# Tuning a nanobody against a Bacillales transcriptional regulator

The target is a transcriptional regulator from Bacillales, possibly a single domain of it: MTRQELQKLLTKKRTNLGYTHQEIADLLGTGITRQYYGMIEKGERRPSVNIAKKLGELLGINWTVFFE

The starting binder is a nanobody, numbered sequentially along its chain: EVQLVESGGGLVQPGGSLRLSCAASGFTDGILAVAWFRQAPGKEREFVAESWRSGVTDYGASVVGRFTMSRDDSKNTVYLQMNSLRAEDTAVYYCAAVVRGRSGRATEYWGQGTLVTVSS

Computed backbone of the complex, before any changes:
């Protein structure tokens, strides 16, 4: 999956569920800022496996998409 | 809506052990994760541990190796096994849940807390 395809998928899932970047960051835990999540969504930063799995549960996607 | 009730707090000696319980009721099918936090007098609330439905389990640096989460899905209850307790573990312990509603949006629910005192 390309960086642009991943960004479109993440943006679509998040907005369809009604989350802001800040809300995702809050739900991921104390080590994650709004800006950090924004970098993940843009494909500028790859999350750890643990963060990827949490995002998969929050967004309803397969966490392995972050590592393909 | 989800309701969380903590129990198992009390007075314990340094080096001792204690098991906390967090029983969930209400719309428990939407629970994605349960976490423990603690707040000592005069301090900020501190992350202790979390368990996600996916199986992800994380611990705060101050408790890793000493505390263990487990759960019994049949009872909608999570546990925090606390071993090798120290005076600095004295705090009110709160459980919290990340819950996905029918709209698909997640929110947090909190229990009222249970006091753990570690004192010789």
């Amino acid at each position: 999956m390309t960086r642009q395809e991943l960004q479109k998928l993440l943006t679509k899932k998040r907005t369809n569920l009604g989350y802001t970047h800040q809300e995702i960051a809050d739900l991921l835990g104390t080590g994650i800022t709004r800006q950090y999540y924004g970098m993940i969504e843009k494909g500028e930063r790859r999350p750890s496996v643990n963060i990827a799995k949490k995002l998969g549960e929050l967004l309803g996607i397969n966490w392995t998409v972050f590592f393909e | 809506e989800v309701q969380l009730v903590e129990s198992g707090g009390g007075l314990v000696q340094p080096g001792g052990s204690l098991r906390l319980s967090c029983a969930a009721s209400g719309f428990t099918d939407g629970i994605l994760a349960v976490a423990w936090f603690r707040q000592a007098p005069g301090k900020e609330r501190e992350f202790v541990a979390e368990s996600w439905r996916s199986g992800v389990t994380d611990y705060g640096a101050s408790v890793v190796g000493r505390f263990t989460m487990s759960r019994d899905d049949s009872k909608n209850t999570v546990y925090l096994q606390m071993n090798s307790l120290r005076a600095e573990d004295t705090a009110v312990y709160y459980c919290a849940a990340v819950v996905r509603g029918r709209s698909g949006r997640a929110t947090e629910y909190w229990g009222q807390g249970t006091l753990v005192t570690v004192s010789s």

All structures and effects on binding described here are computed predictions, untested by experiment.

## Candidate 1

The binder changes from R to N at position 53, in CDR2, and R to F at position 105, in CDR3. R53 only grazes target E57, while R105 hydrogen-bonds to the target's G18 backbone, rests against Y19 and forms a salt bridge with E23.

The target is predicted to find this variant a far looser partner than its parent, the starting design. No reliable binding pose emerges, and neither change can be blamed individually.

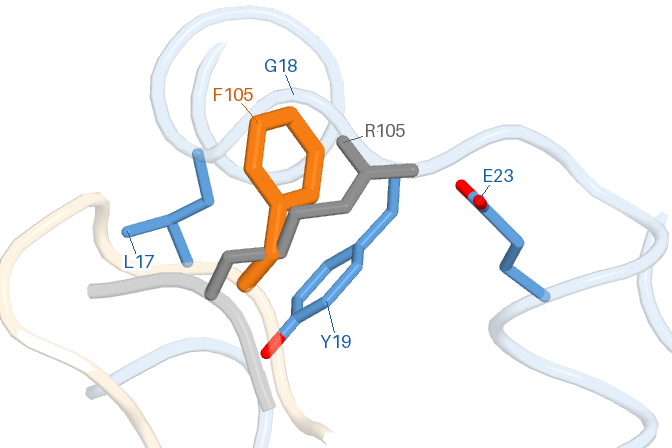
R to F at position 105, overlaid on the parent's pose, with the old side chain gray, the new one orange and target L17, G18, Y19 and E23 blue. Each close-up shows one of several predicted models, with close polar atoms joined by dashes; the text goes by what most predictions agree on, which may be fewer bonds.

## Candidate 2

Here the changes are R to H at position 53 and S to N at position 54. Both old residues meet target E57, R53 lightly and S54 through backbone and side-chain hydrogen bonds.

The variant models as a far worse binder than the parent. It has no dependable pose, so disruption around E57 is only a guess.

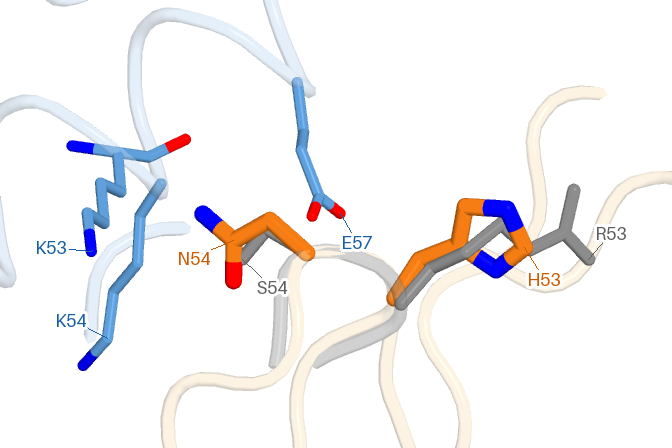
R to H at position 53 and S to N at position 54, overlaid on the parent's pose beside target K53, K54 and E57.

## Candidate 3

This candidate pairs L to H at position 32, in CDR1, with S to E at position 54. L32 leans on target L58, and S54 hydrogen-bonds to target E57.

Engagement will likely be severely impaired, and the binder's placement becomes uncertain. A glutamate beside target E57 could be repelled, though losing the leucine may also matter.

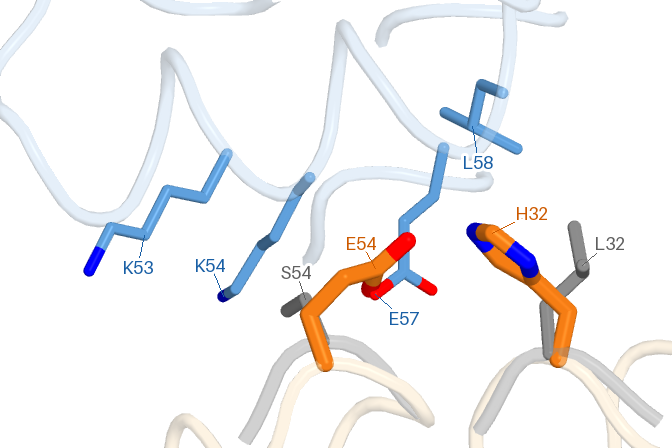
L to H at position 32 and S to E at position 54, overlaid on the parent's pose near target K53, K54, E57 and L58.

## Candidate 4

The change is V to K at position 98, where the CDR3 valine sits against L27 on a target helix.

In the models, this appears to boost binding, and the candidate becomes the parent. K98 still touches L27, plausibly using its long hydrocarbon stem. Elsewhere, binder R53 gains packing and a salt bridge with target E57, and R105 gains a hydrogen bond to the target's L17 backbone. Binder E50 loses its salt bridge to target K54, and binder D58 its hydrogen bond to target N50. The benefit may come from this wider rearrangement.

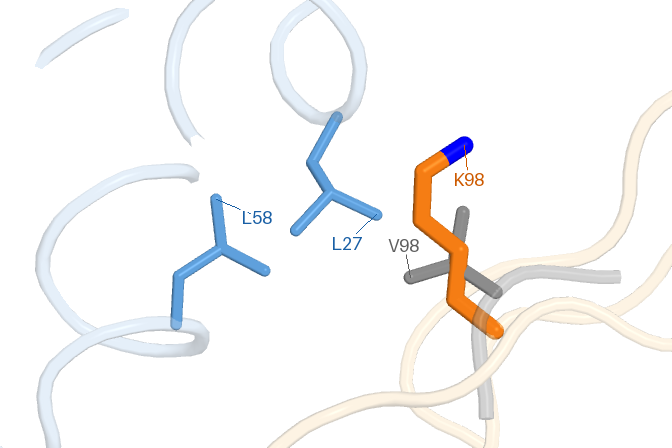
V to K at position 98, with target L27 and L58.

## Candidate 5

Next comes S to V at position 54. In the current parent, this serine lies against target E57.

The predicted verdict is improvement, and V54 joins K98 in the parent. Valine contacts both K53 and E57 on the target. Those residues have charged tips but nonpolar stems, which probably suit a compact hydrophobic neighbor.

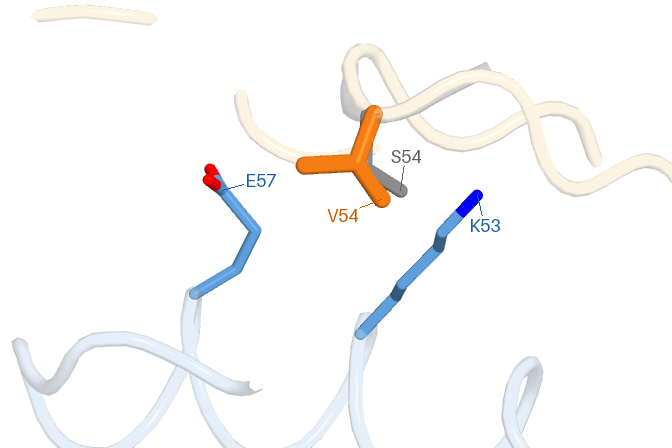
S to V at position 54, with target K53 and E57.

## Candidate 6

R to S at position 102 alters a CDR3 residue with no persistent target contact.

The target is expected to find the binder an essentially unchanged partner, so the parent stays. Serine makes no lasting contact either, suggesting that this position lies outside the interface.

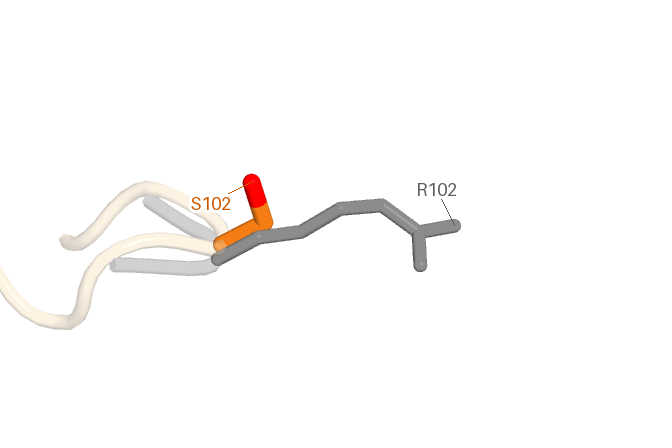
R to S at position 102, with no target residue near enough to show.

## Candidate 7

W to Q at position 52 replaces a CDR2 tryptophan that lies across target K54, E57 and L58.

This variant is predicted to bind far worse than the parent, and it has no convincing pose. A smaller, polar glutamine probably cannot replace the broad ring system covering that stretch of helix.

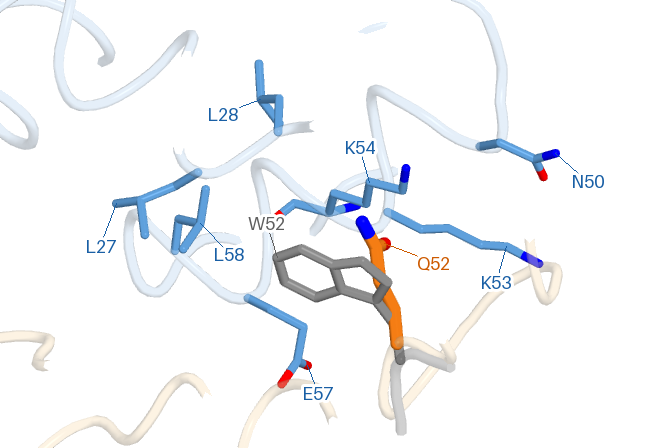
W to Q at position 52, overlaid on the parent's pose near target residues including K54, E57 and L58.

## Candidate 8

The change is R to L at position 105. The arginine hydrogen-bonds to the target backbone at L17 and G18, rests on Y19 and pairs with E23.

Engagement will likely be preserved, and the parent is kept. Leucine retains only the Y19 contact, which suggests that arginine's polar bonds add little net benefit. Exposed polar groups can often bond just as well with water.

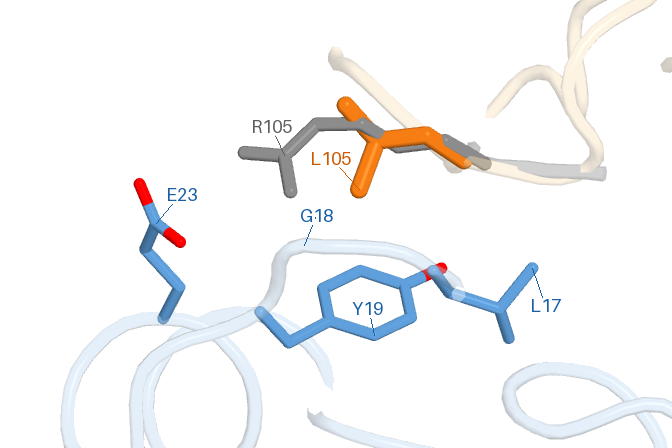
R to L at position 105, with target L17, G18, Y19 and E23.

## Candidate 9

W to Y at position 52 puts a different aromatic residue where tryptophan meets target K54, E57 and L58.

In the models, this appears to compromise binding severely, leaving no trustworthy pose. Aromatic character alone seems insufficient, and the size and shape of tryptophan's fused rings may be what counts.

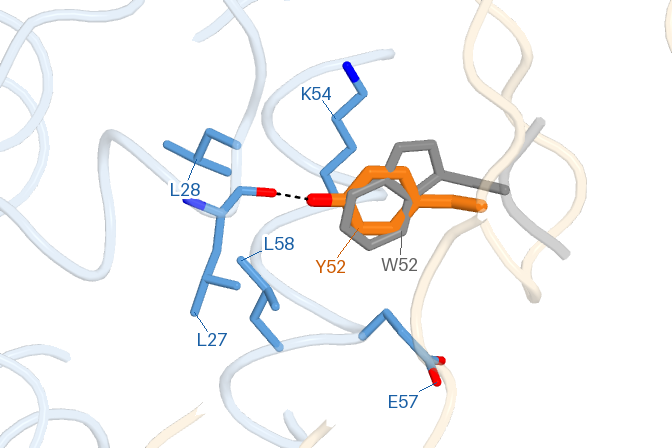
W to Y at position 52, with target L27, L28, K54, E57 and L58.

## Candidate 10

R to F at position 105 now comes alone, replacing the arginine that contacts target L17, G18, Y19 and E23.

The computed verdict is no appreciable change, so the parent stands. Phenylalanine lies against G18 and Y19, and that packing apparently suffices. This points to the position 53 change, or the combination, as the trouble in candidate 1, although that candidate has a different parent.

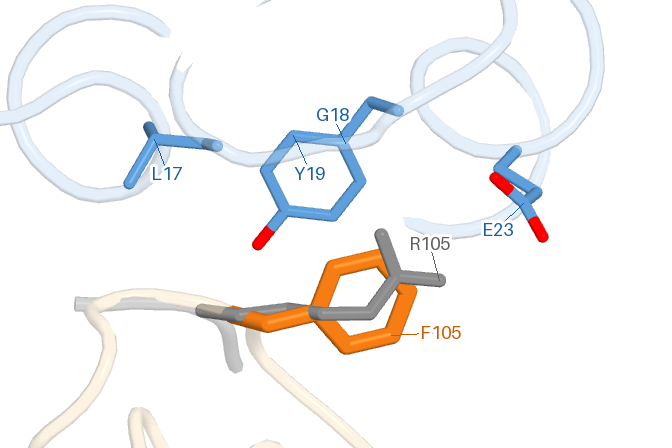
R to F at position 105, with target L17, G18, Y19 and E23.

## Candidate 11

The change is L to Q at position 32, where leucine now only brushes target E57 and L58.

The target is predicted to hold this variant about as tightly as the parent, which stays. Glutamine adds a hydrogen bond to the E57 backbone, perhaps just repaying the cost of shedding its bound water.

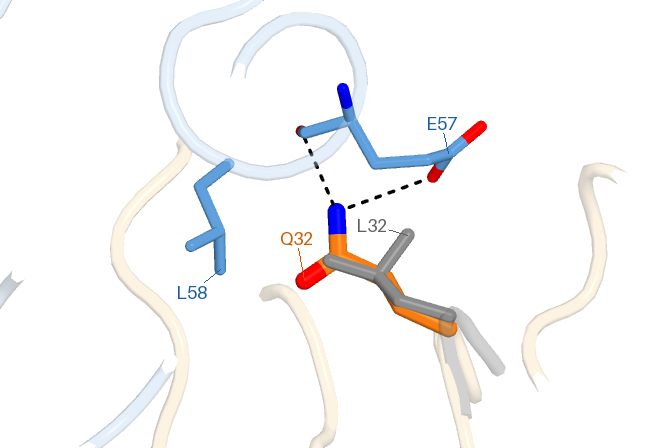
L to Q at position 32, with target E57 and L58.

## Candidate 12

V to Q at position 54 replaces the valine nestled against target K53 and E57.

The variant models as a worse binder than the parent and is dropped. Glutamine keeps both contacts and even hydrogen-bonds to E57. A flexible, polar side chain may cost more to fix in place than the extra bond returns.

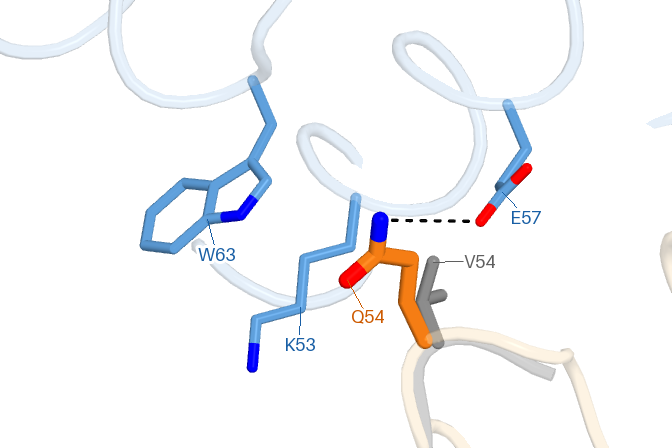
V to Q at position 54, with target K53, E57 and W63.

## Candidate 13

K to T at position 98 exchanges the lysine resting on target L27.

Engagement will likely be impaired, so lysine stays. Threonine hardly reaches L27. Since valine also trails lysine, length is a plausible advantage here, though charge could contribute too.

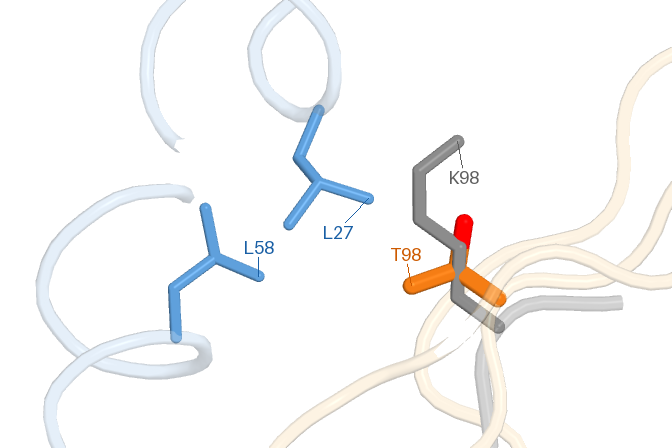
K to T at position 98, with target L27 and L58.

## Candidate 14

W to L at position 52 swaps the rings covering target K54, E57 and L58 for an aliphatic side chain.

By prediction, binding suffers greatly, and the binder has no well-defined placement. Like glutamine and tyrosine, leucine probably offers too little surface to stand in for tryptophan.

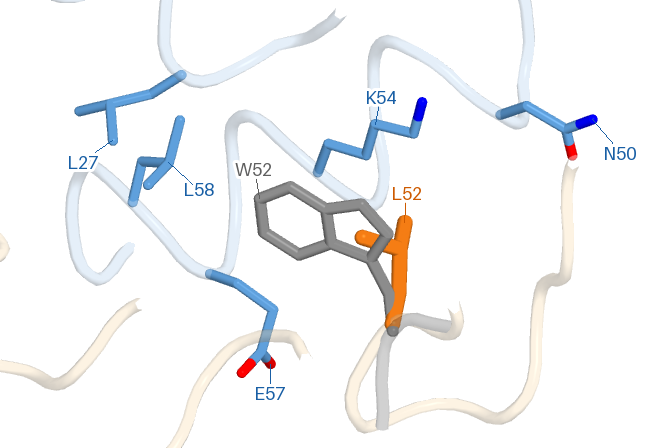
W to L at position 52, overlaid on the parent's pose near target L27, N50, K54, E57 and L58.

## Candidate 15

This candidate combines L to R at position 32 with D to T at position 58, in CDR2. L32 lightly touches target E57 and L58, while D58 forms a salt bridge with target K54.

The predicted verdict is impairment, and neither change is kept. R32 packs and forms a salt bridge with target E57, but T58 only skims target K54. That lysine regains its bridge to binder E50 and loses contact with binder V56. Removing the acid at position 58 may outweigh the gains, but the two changes cannot be separated.

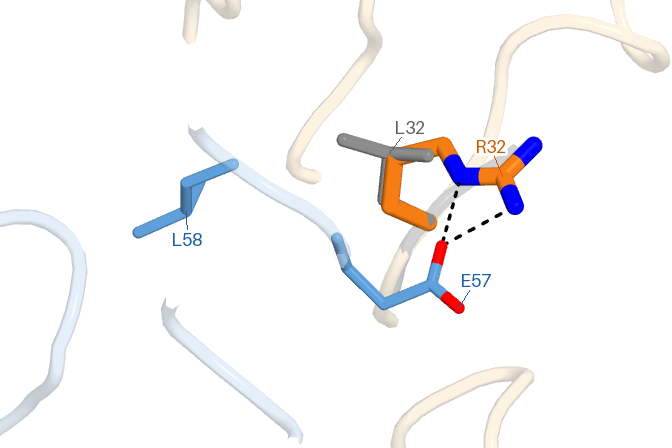
L to R at position 32, with target E57 and L58.

## Candidate 16

The change is V to W at position 56, a CDR2 site touching target N50, K53 and K54.

The target is expected to find this a far looser partner. W56 contacts target V49 and N50, with a backbone hydrogen bond to N50, but leaves both lysines. Binder W52 also loses its contact with target E57, so the added bulk may be levering the loop out of position.

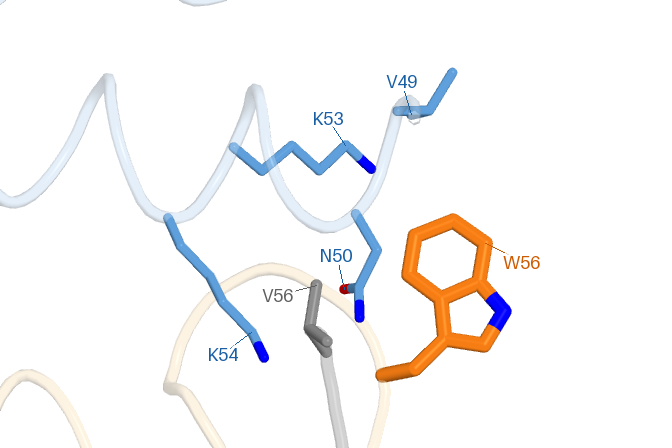
V to W at position 56, with target V49, N50, K53 and K54.

## Candidate 17

The changes are D to E at position 58 and R to K at position 105. D58 pairs with target K54, and R105 contacts target L17, G18, Y19 and E23.

The variant models as a better binder than the parent and replaces it. E58 keeps the salt bridge, although binder V56 no longer touches target K54. K105 gives up the L17 hydrogen bond, retains arginine's other interactions and adds packing against G18. Both charges are conserved, so a better geometric fit is plausible, but neither change can claim the credit alone.

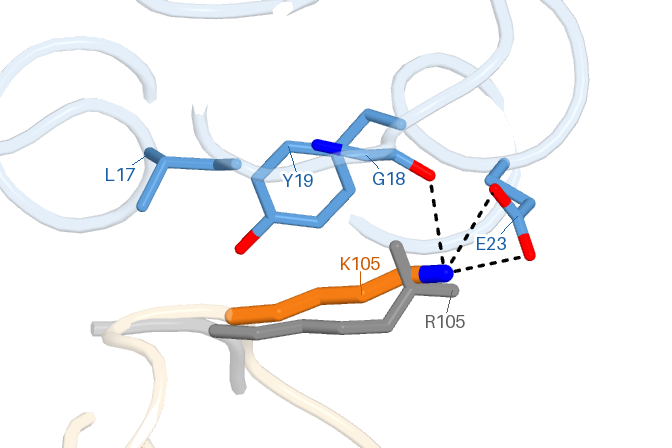
R to K at position 105, with target L17, G18, Y19 and E23.

## What this target wants

Candidate 17 is the best design overall, predicted to bind far better than the start, with a confidently modeled interface. It carries V54, E58, K98 and K105: EVQLVESGGGLVQPGGSLRLSCAASGFTDGILAVAWFRQAPGKEREFVAESWRVGVTEYGASVVGRFTMSRDDSKNTVYLQMNSLRAEDTAVYYCAAKVRGRSGKATEYWGQGTLVTVSS

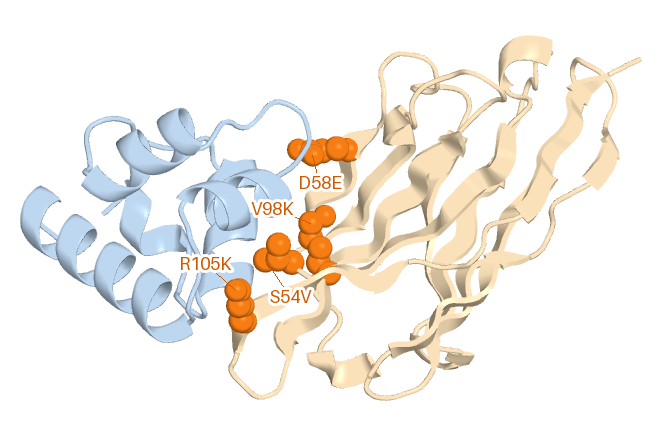
The final complex, with the target pale blue, the binder pale orange and side chains that differ from the start as orange spheres.

The predictions favor a CDR2 that fits closely against the target helix spanning N50 to L58. That means tryptophan at binder position 52, compact hydrophobic residues at 54 and 56, and probably an acid at 58 to meet target K54.

In CDR3, they favor lysine at 98 against target L27, and a side chain at 105 that covers target Y19, with lysine, arginine, leucine and phenylalanine all tolerated. Binder R100 hydrogen-bonds to the target's E57 backbone, and the backbone of binder A106 to target Y19, though neither position is varied. Positions 32 and 102 each tolerate a polar substitution.

The models argue against replacing W52, adding bulk at 56, shortening 98 or putting glutamine at 54. Changing binder R53 also deserves caution, though that evidence comes only from paired changes. On this surface, shape seems a better guide to predicted binding than an extra hydrogen bond or salt bridge.